# Nanobody design review: a DUF6699 domain-containing protein

The target was a DUF6699 domain-containing protein from Microascaceae.

Target sequence: MAATAKKTDVRNINDLEKEGIELKISPETQKTGWKINTSPSTVDDPAVLKELLTTPAVKRIDLQFPLGIEVTARNLKGVTIKDALDAIHKAYKKRADDELDNPYLAGFEWDKEESWTKLIVHLSKTSSAPIEKKKKK

Starting nanobody, numbered sequentially along the chain: QVQLQESGGGLVQAGGSLRLSCAVSGIIFSSAALYWYRQAPGKQRELVAIIYKLGFTYYADSAKGRFTISRDNTKNTVYLQMDNLKPEDTAVYYCNARFRKVDYWGQGTQVTVSS

Structure prediction before any mutation:
């Protein structure tokens, strides 16, 4: 009989590679409906903001934008979706809509081949653009 | 071992179109991010477009609405469709593949847009 394990451990993200622990990103980040220059409270369902960004929970994660900017989310109790959106919003809150080609958060990508410690931030022109899923025929 | 080979450049009149291709070998193409850059004489190389392995695309201001980046993972090829070309688009166009923290570059293909 296996003991029920609680996800109480908050990890240092720098330890994941050595431990062989792969990050899983909350799928709720793909459907926030959120414009990055607006308050995170404007997501379609604010209840998701309290959820952990990743499994396992991490104290810090870097968020890399495709065009060069990088922001960091931190929380000693585990980075939440709100923490990630707050970090993004801090960088973009003063941008007007016409300064943003892709204003909506579409989700995050963890590409361990590039970095075990960073997520790529994906943006879209519309609030409903899905992150493409792999297609196997 | 890693090779990137661009093709499809040439001379075209303003308002015309070209499609650049870049065939990539020696890496796991489906796991790479693909980029197009360009460099005009006397200017720094500048980003034109990005496509990530998940298919998300991003464009520099100079390319928006006129250029489209795409990829075909079955042919290990990234494309740049360039429409409504202008003389200021004249440049050598380079493809770049980012794979496992390494950037790999093609030799470039010349695009010349006459007025």
């Amino acid at each position: 009989m296996a003991a029920t394990a609680k996800k109480t451990d908050v990890r240092n993200i720098n330890d994941l590679e050595k431990e062989g622990i792969e990050l899983k990103i909350s799928p709720e980040t793909q459907k926030t409906g959120w414009k990055i220059n607006t308050s995170p409270s404007t997501v379609d369902d604010p209840a998701v903001l309290k959820e952990l960004l990743t499994t396992p929970a991490v104290k810090r994660i870097d968020l890399q934008f495709p065009l060069g900017i990088e922001v960091t989310a931190r929380n000693l109790k585990g980075v939440t979706i709100k923490d990630a959106l707050d970090a993004i919003h801090k960088a973009y809150k003063k941008r007007a809509d016409d300064e943003l080609d892709n204003p909506y958060l579409a989700g995050f990508e963890w590409d361990k081949e590039e970095s075990w410690t960073k997520l790529i931030v994906h943006l879209s022109k519309t609030s409903s653009a899905p992150i493409e899923k792999k297609k196997k025929k | 071992q890693v090779q990137l080979q661009e093709s499809g450049g040439g001379l075209v009149q303003a308002g015309g179109s070209l499609r650049l291709s870049c065939a990539v070998s020696g890496i796991i193409f489906s796991s790479a991010a693909l980029y197009w850059y360009r460099q005009a004489p006397g200017k720094q190389r500048e980003l034109v477009a990005i496509i990530y392995k998940l298919g998300f695309t991003y464009y520099a201001d100079s390319a928006k609405g006129r250029f489209t980046i795409s990829r075909d993972n079955t042919k290990n090829t990234v494309y740049l469709q360039m429409d409504n070309l202008k003389p200021e688009d004249t440049a050598v166009y380079y493809c770049n593949a980012r794979f496992r923290k390494v950037d790999y570059w093609g030799q470039g293909t010349q695009v010349t847009v006459s007025s």

All structures and binding outcomes here were computed, and none was measured.

## K101D

Swapping K101 for aspartate in the binder's CDR3 weakened predicted binding relative to the starting design. The lysine had rested against the target's E114 and made a backbone hydrogen bond to it, whereas the aspartate only grazed that residue. Binder F99 and R100 gained contacts with target E113, but these did not compensate. A negative charge was probably a poor match for this pair of glutamates. The starting design remained the best design so far.

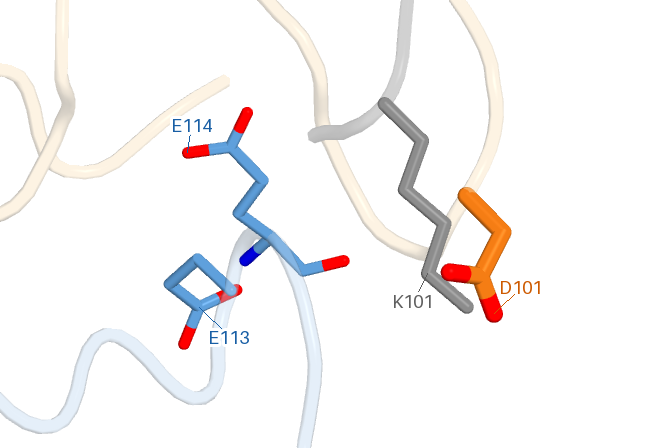
K101D beside target E113 and E114, with the old side chain in gray, the new one in orange and target residues in blue. In every panel, a dashed line is a polar contact in that particular model; the discussion ignores those that don't recur across predictions.

## Y52W/T57I/R100G

Predicted binding was also weaker for Y52W/T57I/R100G. In CDR2, binder Y52 had lain against target P66, I120 and H122; tryptophan kept P66 and H122 but lost I120. Position 57 stayed marginal, trading a faint contact with target N102 for others with L123, P130 and E132. In CDR3, glycine gave up R100's salt bridge to target E113 and its backbone hydrogen bond to E114.

The pose shifted too. Binder Y58 lost its packing on target P66 and its hydrogen bonds to H122 and the L123 backbone, while binder K64 came near the like-charged target K125. Any of these changes could have contributed, and none of the swaps was kept.

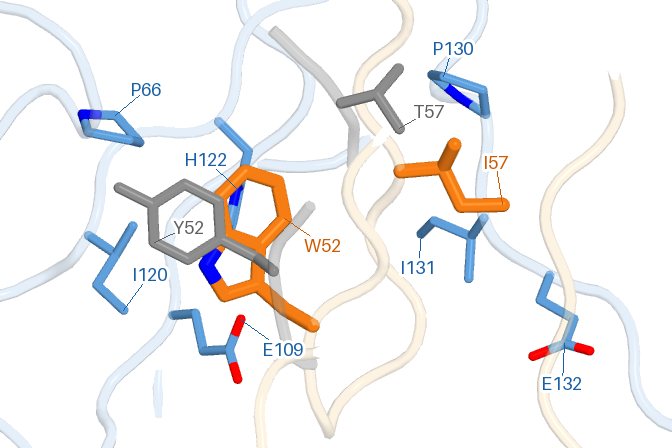
Y52W and T57I with target P66, E109, I120, H122 and P130 to E132.

## L54P/Y58R

The CDR2 mutant L54P/Y58R had far weaker predicted binding than the starting design. Binder L54 had packed against target E109, and Y58 had covered P66 while hydrogen bonding to H122 and the L123 backbone. The mutant could not be placed with confidence, so its new contacts were unknown. Proline may have strained the loop, or a flexible, charged arginine may have been a poor substitute for the ring. Both swaps were dropped.

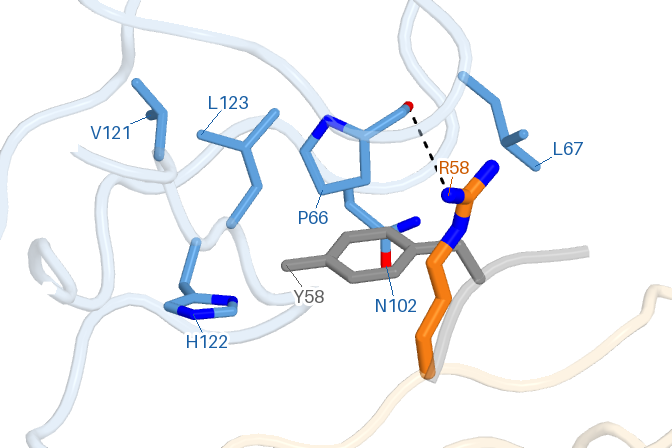
Y58R among target P66, L67, N102 and V121 to L123.

## F56T/Y58D/K101V

With F56T/Y58D/K101V, predicted binding again fell sharply. The swaps removed binder F56 from its seat on target A106, H122 and I131, Y58 from P66 and H122, and K101 from E114. No reliable pose emerged. Replacing both CDR2 rings with small polar side chains plausibly cost much of the packing surface, although the CDR3 swap could have shared the blame. The starting design stayed in place.

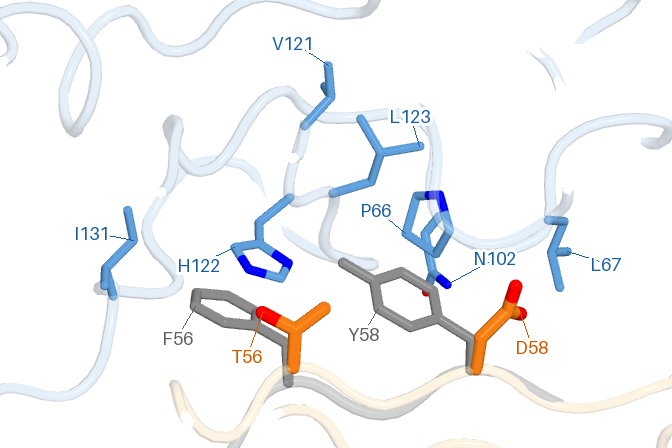
Y58D and F56T, laid onto the earlier design's pose, with target P66, L67, N102, V121 to L123 and I131.

## S31N/F56W

S31N/F56W strengthened predicted binding and became the best design so far. In CDR1, binder S31 had only brushed target D111, and asparagine brushed E113 as well. In CDR2, tryptophan held the phenylalanine's contacts with target A106 and H122, though not with I131.

Elsewhere, binder Y35 gained a hydrogen bond to target E114, framework L47 settled against L67, and F99 packed on E113. In exchange, binder Y58 lost its bond to the target's L123 backbone, K64 its packing on D101, and R100 its salt bridge to E113. The gain may have come from this wider adjustment, and neither swap could be credited alone. Both were carried forward.

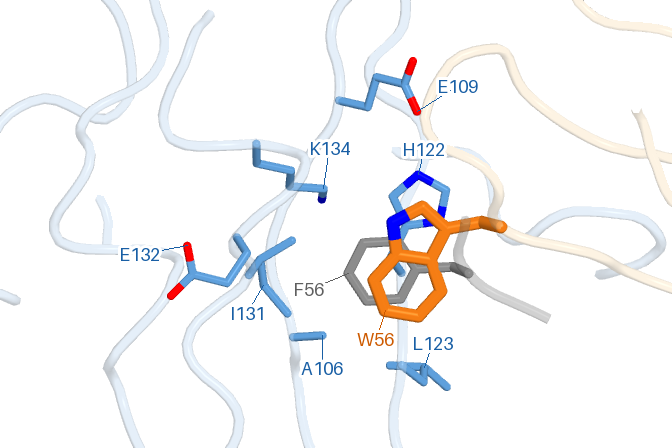
F56W with target A106, E109, H122, L123, I131, E132 and K134.

## A33K

Adding A33K in CDR1 left predicted binding weaker than that of S31N/F56W. The alanine had scarcely reached target E114, while the lysine packed against it and formed a salt bridge. Some contacts returned, including binder Y58's bond to the target's L123 backbone. However, binder Y35 lost its hydrogen bond to E114, and F99 and R100 lost their hold on E113. A long side chain at position 33 seemed to win its salt bridge at its neighbors' expense. The alanine was retained.

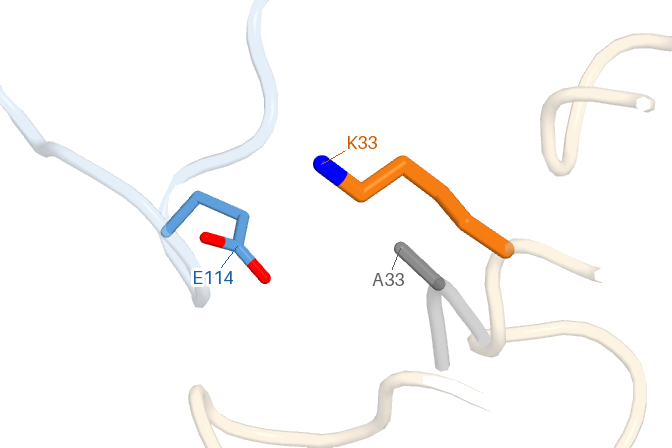
A33K next to target E114.

## K53I/Y58N

A large drop in predicted binding followed K53I/Y58N in CDR2. Binder K53 had formed a salt bridge with target D111; isoleucine instead packed on E109 and D111 and made a backbone hydrogen bond to E109. Binder Y58 had packed on target P66 and H122 and hydrogen bonded to the histidine, but asparagine kept only a faint contact with P66.

The pose moved, and despite some new contacts, binder Y35 lost its bond to target E114 and K101 a salt bridge to E17. The reduced hydrophobic surface at position 58 was a plausible cause, though it could not be separated from the lost charge at 53. S31N/F56W remained the best design so far.

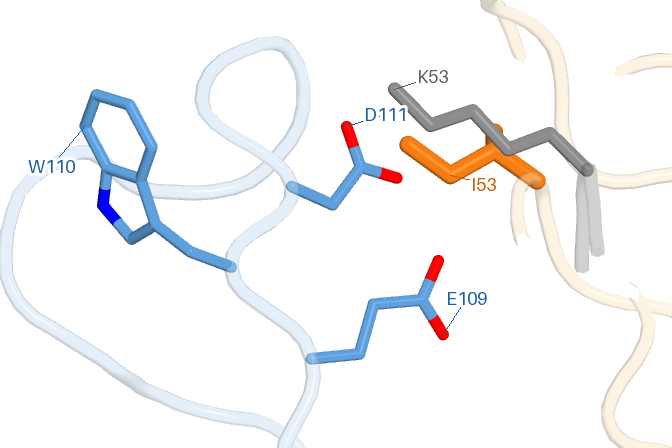
K53I beside target E109, W110 and D111.

## Y58M

Y58M on its own made predicted binding much weaker. Methionine still packed on target P66 and reached L67, but the tyrosine's packing and hydrogen bond with H122 were gone. Binder W56 gained contacts with target G107 and E109, while I50 came off L67 and F99 came off E113. This single swap showed that position 58 mattered. In this design the flexible methionine apparently could not stand in for a rigid ring, although the contacts did not establish which loss was decisive. Tyrosine stayed.

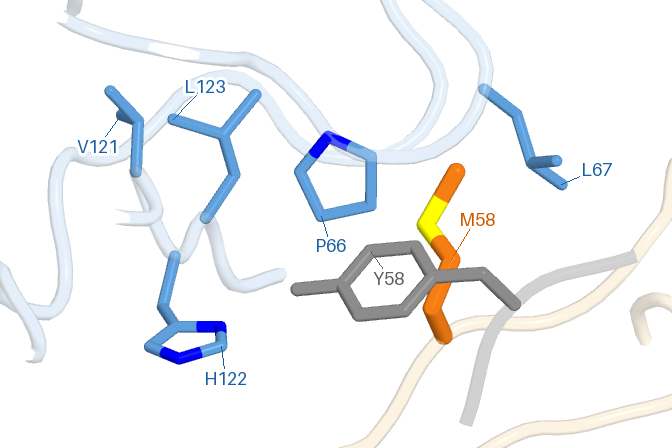
Y58M with target P66, L67 and V121 to L123.

## Y35K

Predicted binding grew stronger with Y35K, at the edge of CDR1. The tyrosine's hydrogen bond to target E114 became a salt bridge, pairing a positive amine with the carboxylate. Binder A33 also packed against E114, and R98 gained a hydrogen bond to its backbone.

The comparison with A33K was instructive, since both lysines bridged to the same glutamate. From position 35, the charge appeared to arrive without displacing nearby contacts. Y35K joined S31N/F56W in the best design so far.

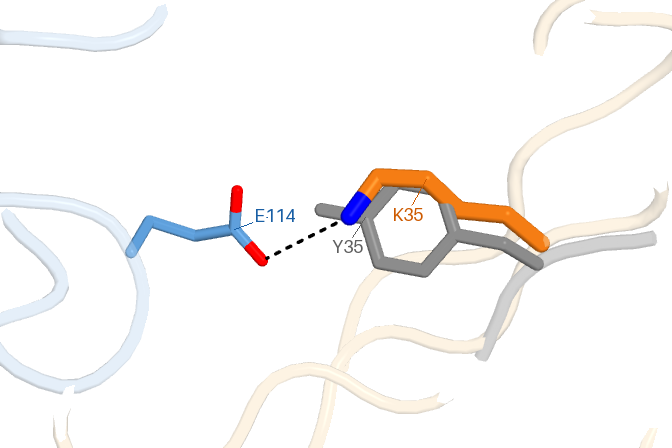
Y35K next to target E114.

## W56F/Y58I/R100K

W56F/Y58I/R100K left predicted binding about the same. In CDR2, phenylalanine preserved the packing on target A106 and H122, while isoleucine at 58 let go of H122 and sat on P66 and L67. In CDR3, lysine kept the backbone hydrogen bond to target E113. The pose shifted, with binder K53 gaining a contact to target E109 and K101 a backbone bond to E113, as A33 and R98 lost contacts with E114.

Isoleucine packed on the same residues as methionine had, so those contacts did not explain the different outcomes. Its branched shape, the accompanying swaps or the presence of binder K35 may have helped. Evidently Y58's bond to target H122 was not indispensable in every setting. The swaps were not adopted.

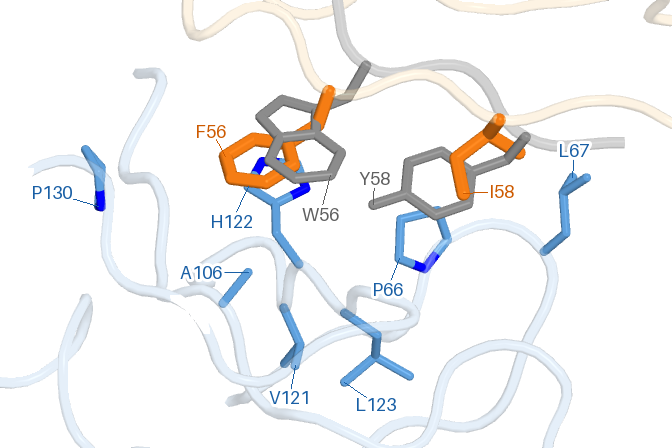
W56F and Y58I with target P66, L67, A106, V121 to L123 and P130.

## Y52H/W56M

For the CDR2 mutant Y52H/W56M, predicted binding was far weaker than for the best design so far. Binder Y52 had spanned target P66, E114, I120 and H122, and W56 had covered A106 and H122. No trustworthy pose was found for the replacements. A smaller, more polar ring and a flexible chain probably offered too little surface around H122, though their separate effects were unknown. Neither was kept.

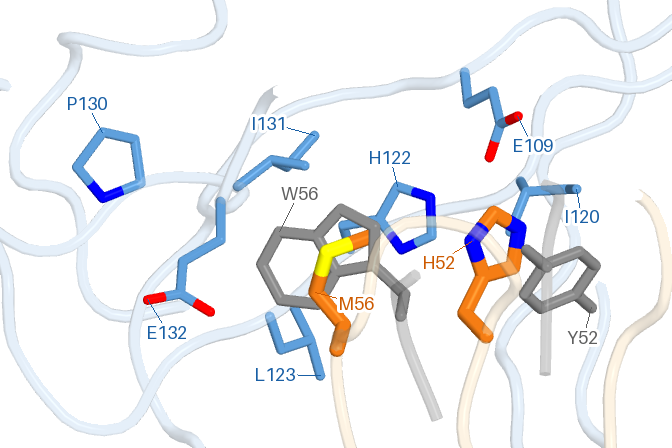
Y52H and W56M with target E109, I120, H122, L123 and P130 to E132.

## Y52S/K53W

Y52S/K53W likewise weakened predicted binding greatly. Serine removed the CDR2 ring that had lain across target P66, I120 and H122, and tryptophan removed the charge that had paired with D111. The modelled placement was too uncertain to give new contacts. A gap at position 52, a bulky ring beside the target's acidic residues, or both could have been responsible. The mutant was discarded.

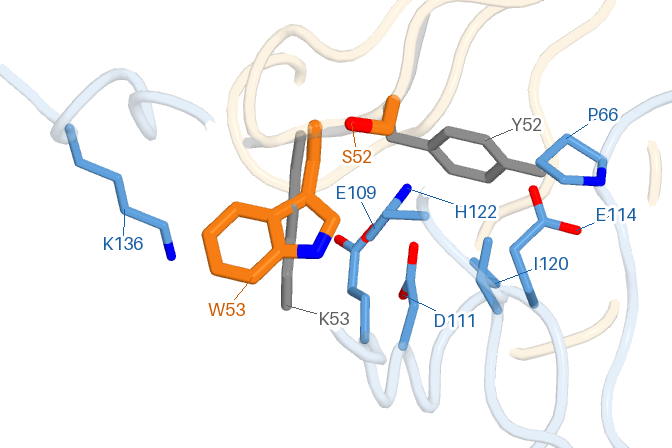
Y52S and K53W with target P66, E109, D111, E114, I120, H122 and K136.

## W56D/Y59D

Predicted binding dropped steeply with W56D/Y59D in CDR2. Binder W56 had packed on target A106 and H122, whereas Y59 had only skimmed L67. This mutant also lacked a dependable pose. Exchanging the well-packed ring for a short carboxylate was the likelier cause, but adding negative charge against an acid-rich surface may have hurt at either position. The best design so far remained S31N/Y35K/F56W.

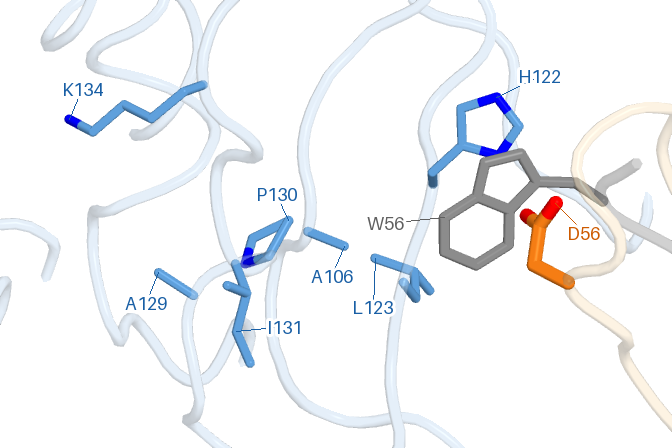
W56D with target A106, H122, L123, A129 to I131 and K134.

## W56Y/F99H/R100N

The mutant W56Y/F99H/R100N showed stronger predicted binding and became the best design so far. In CDR2, tyrosine maintained the packing on target A106 and H122. In CDR3, histidine made only slight contact with target E113, where F99 had packed, and asparagine preserved R100's backbone hydrogen bond to that residue. Binder R98 lost its packing and hydrogen bond with target E114.

These contacts did not explain the improvement, and no swap was tested alone. They did suggest that position 56 accepted different six-membered or larger aromatic rings, and that position 100 could bond through its backbone without a positive charge. All three swaps were carried forward.

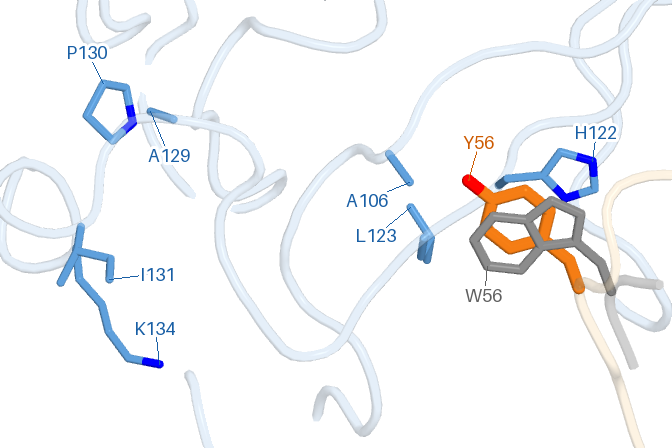
W56Y with target A106, H122, L123, A129 to I131 and K134.

## Y59L

Y59L made no appreciable difference to predicted binding. Tyrosine and leucine at this CDR2 position both just grazed target L67, so the side chain probably contributed little to the interface. The tyrosine was left in place.

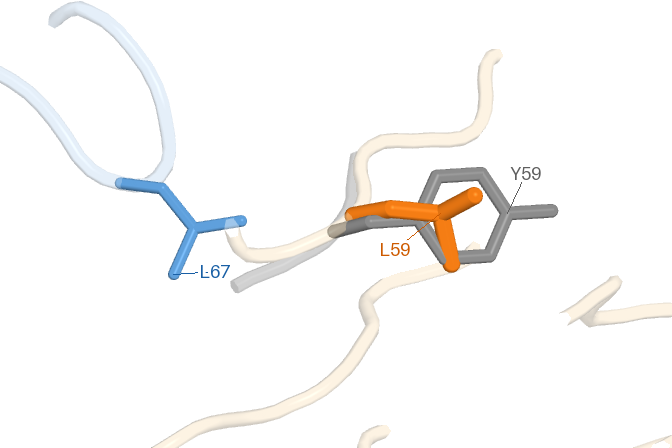
Y59L near target L67.

## The overall best design

The best design carried S31N/Y35K/F56Y/F99H/R100N relative to the start. Its predicted binding was far stronger than the starting nanobody's, and its interface was modelled with confidence.

Final sequence: QVQLQESGGGLVQAGGSLRLSCAVSGIIFSNAALKWYRQAPGKQRELVAIIYKLGYTYYADSAKGRFTISRDNTKNTVYLQMDNLKPEDTAVYYCNARHNKVDYWGQGTQVTVSS

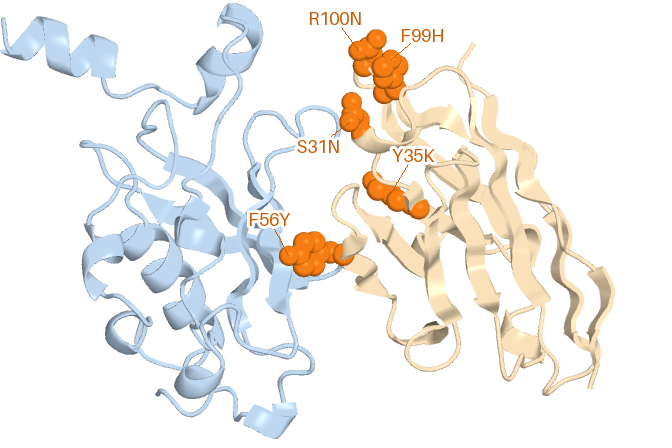
The whole final complex, with the target in pale blue, the binder in pale orange and side chains that differ from the start as orange spheres.

## What the predictions favored on this target

The predictions favored a cluster of CDR2 aromatics around target H122. Binder Y52 covered target P66, I120 and H122, and every mutant that replaced it fared worse, though always alongside other swaps. Position 56 suited phenylalanine, tryptophan or tyrosine against target A106 and H122. Tyrosine was the safest choice at 58, where it finally packed on P66 and H122 and hydrogen bonded to H122 and the V121 backbone; isoleucine was tolerated in one combination.

Around this core, the models favored well-placed lysines facing acidic residues: binder K35 with target E114, K64 with D101, and K101 with E17. Binder K53 and L54 packed on target E109, L47 packed on L67, and R98 and N100 hydrogen bonded with E113. Position 59 accepted leucine, and positions 99 and 100 accepted polar side chains.

The predictions argued against aspartate at binder position 101, lysine at 33, methionine at 58, and combinations that stripped the CDR2 rings in favor of small, polar or charged residues. A new salt bridge improved predicted binding when the surrounding contacts survived it, but not when they were lost.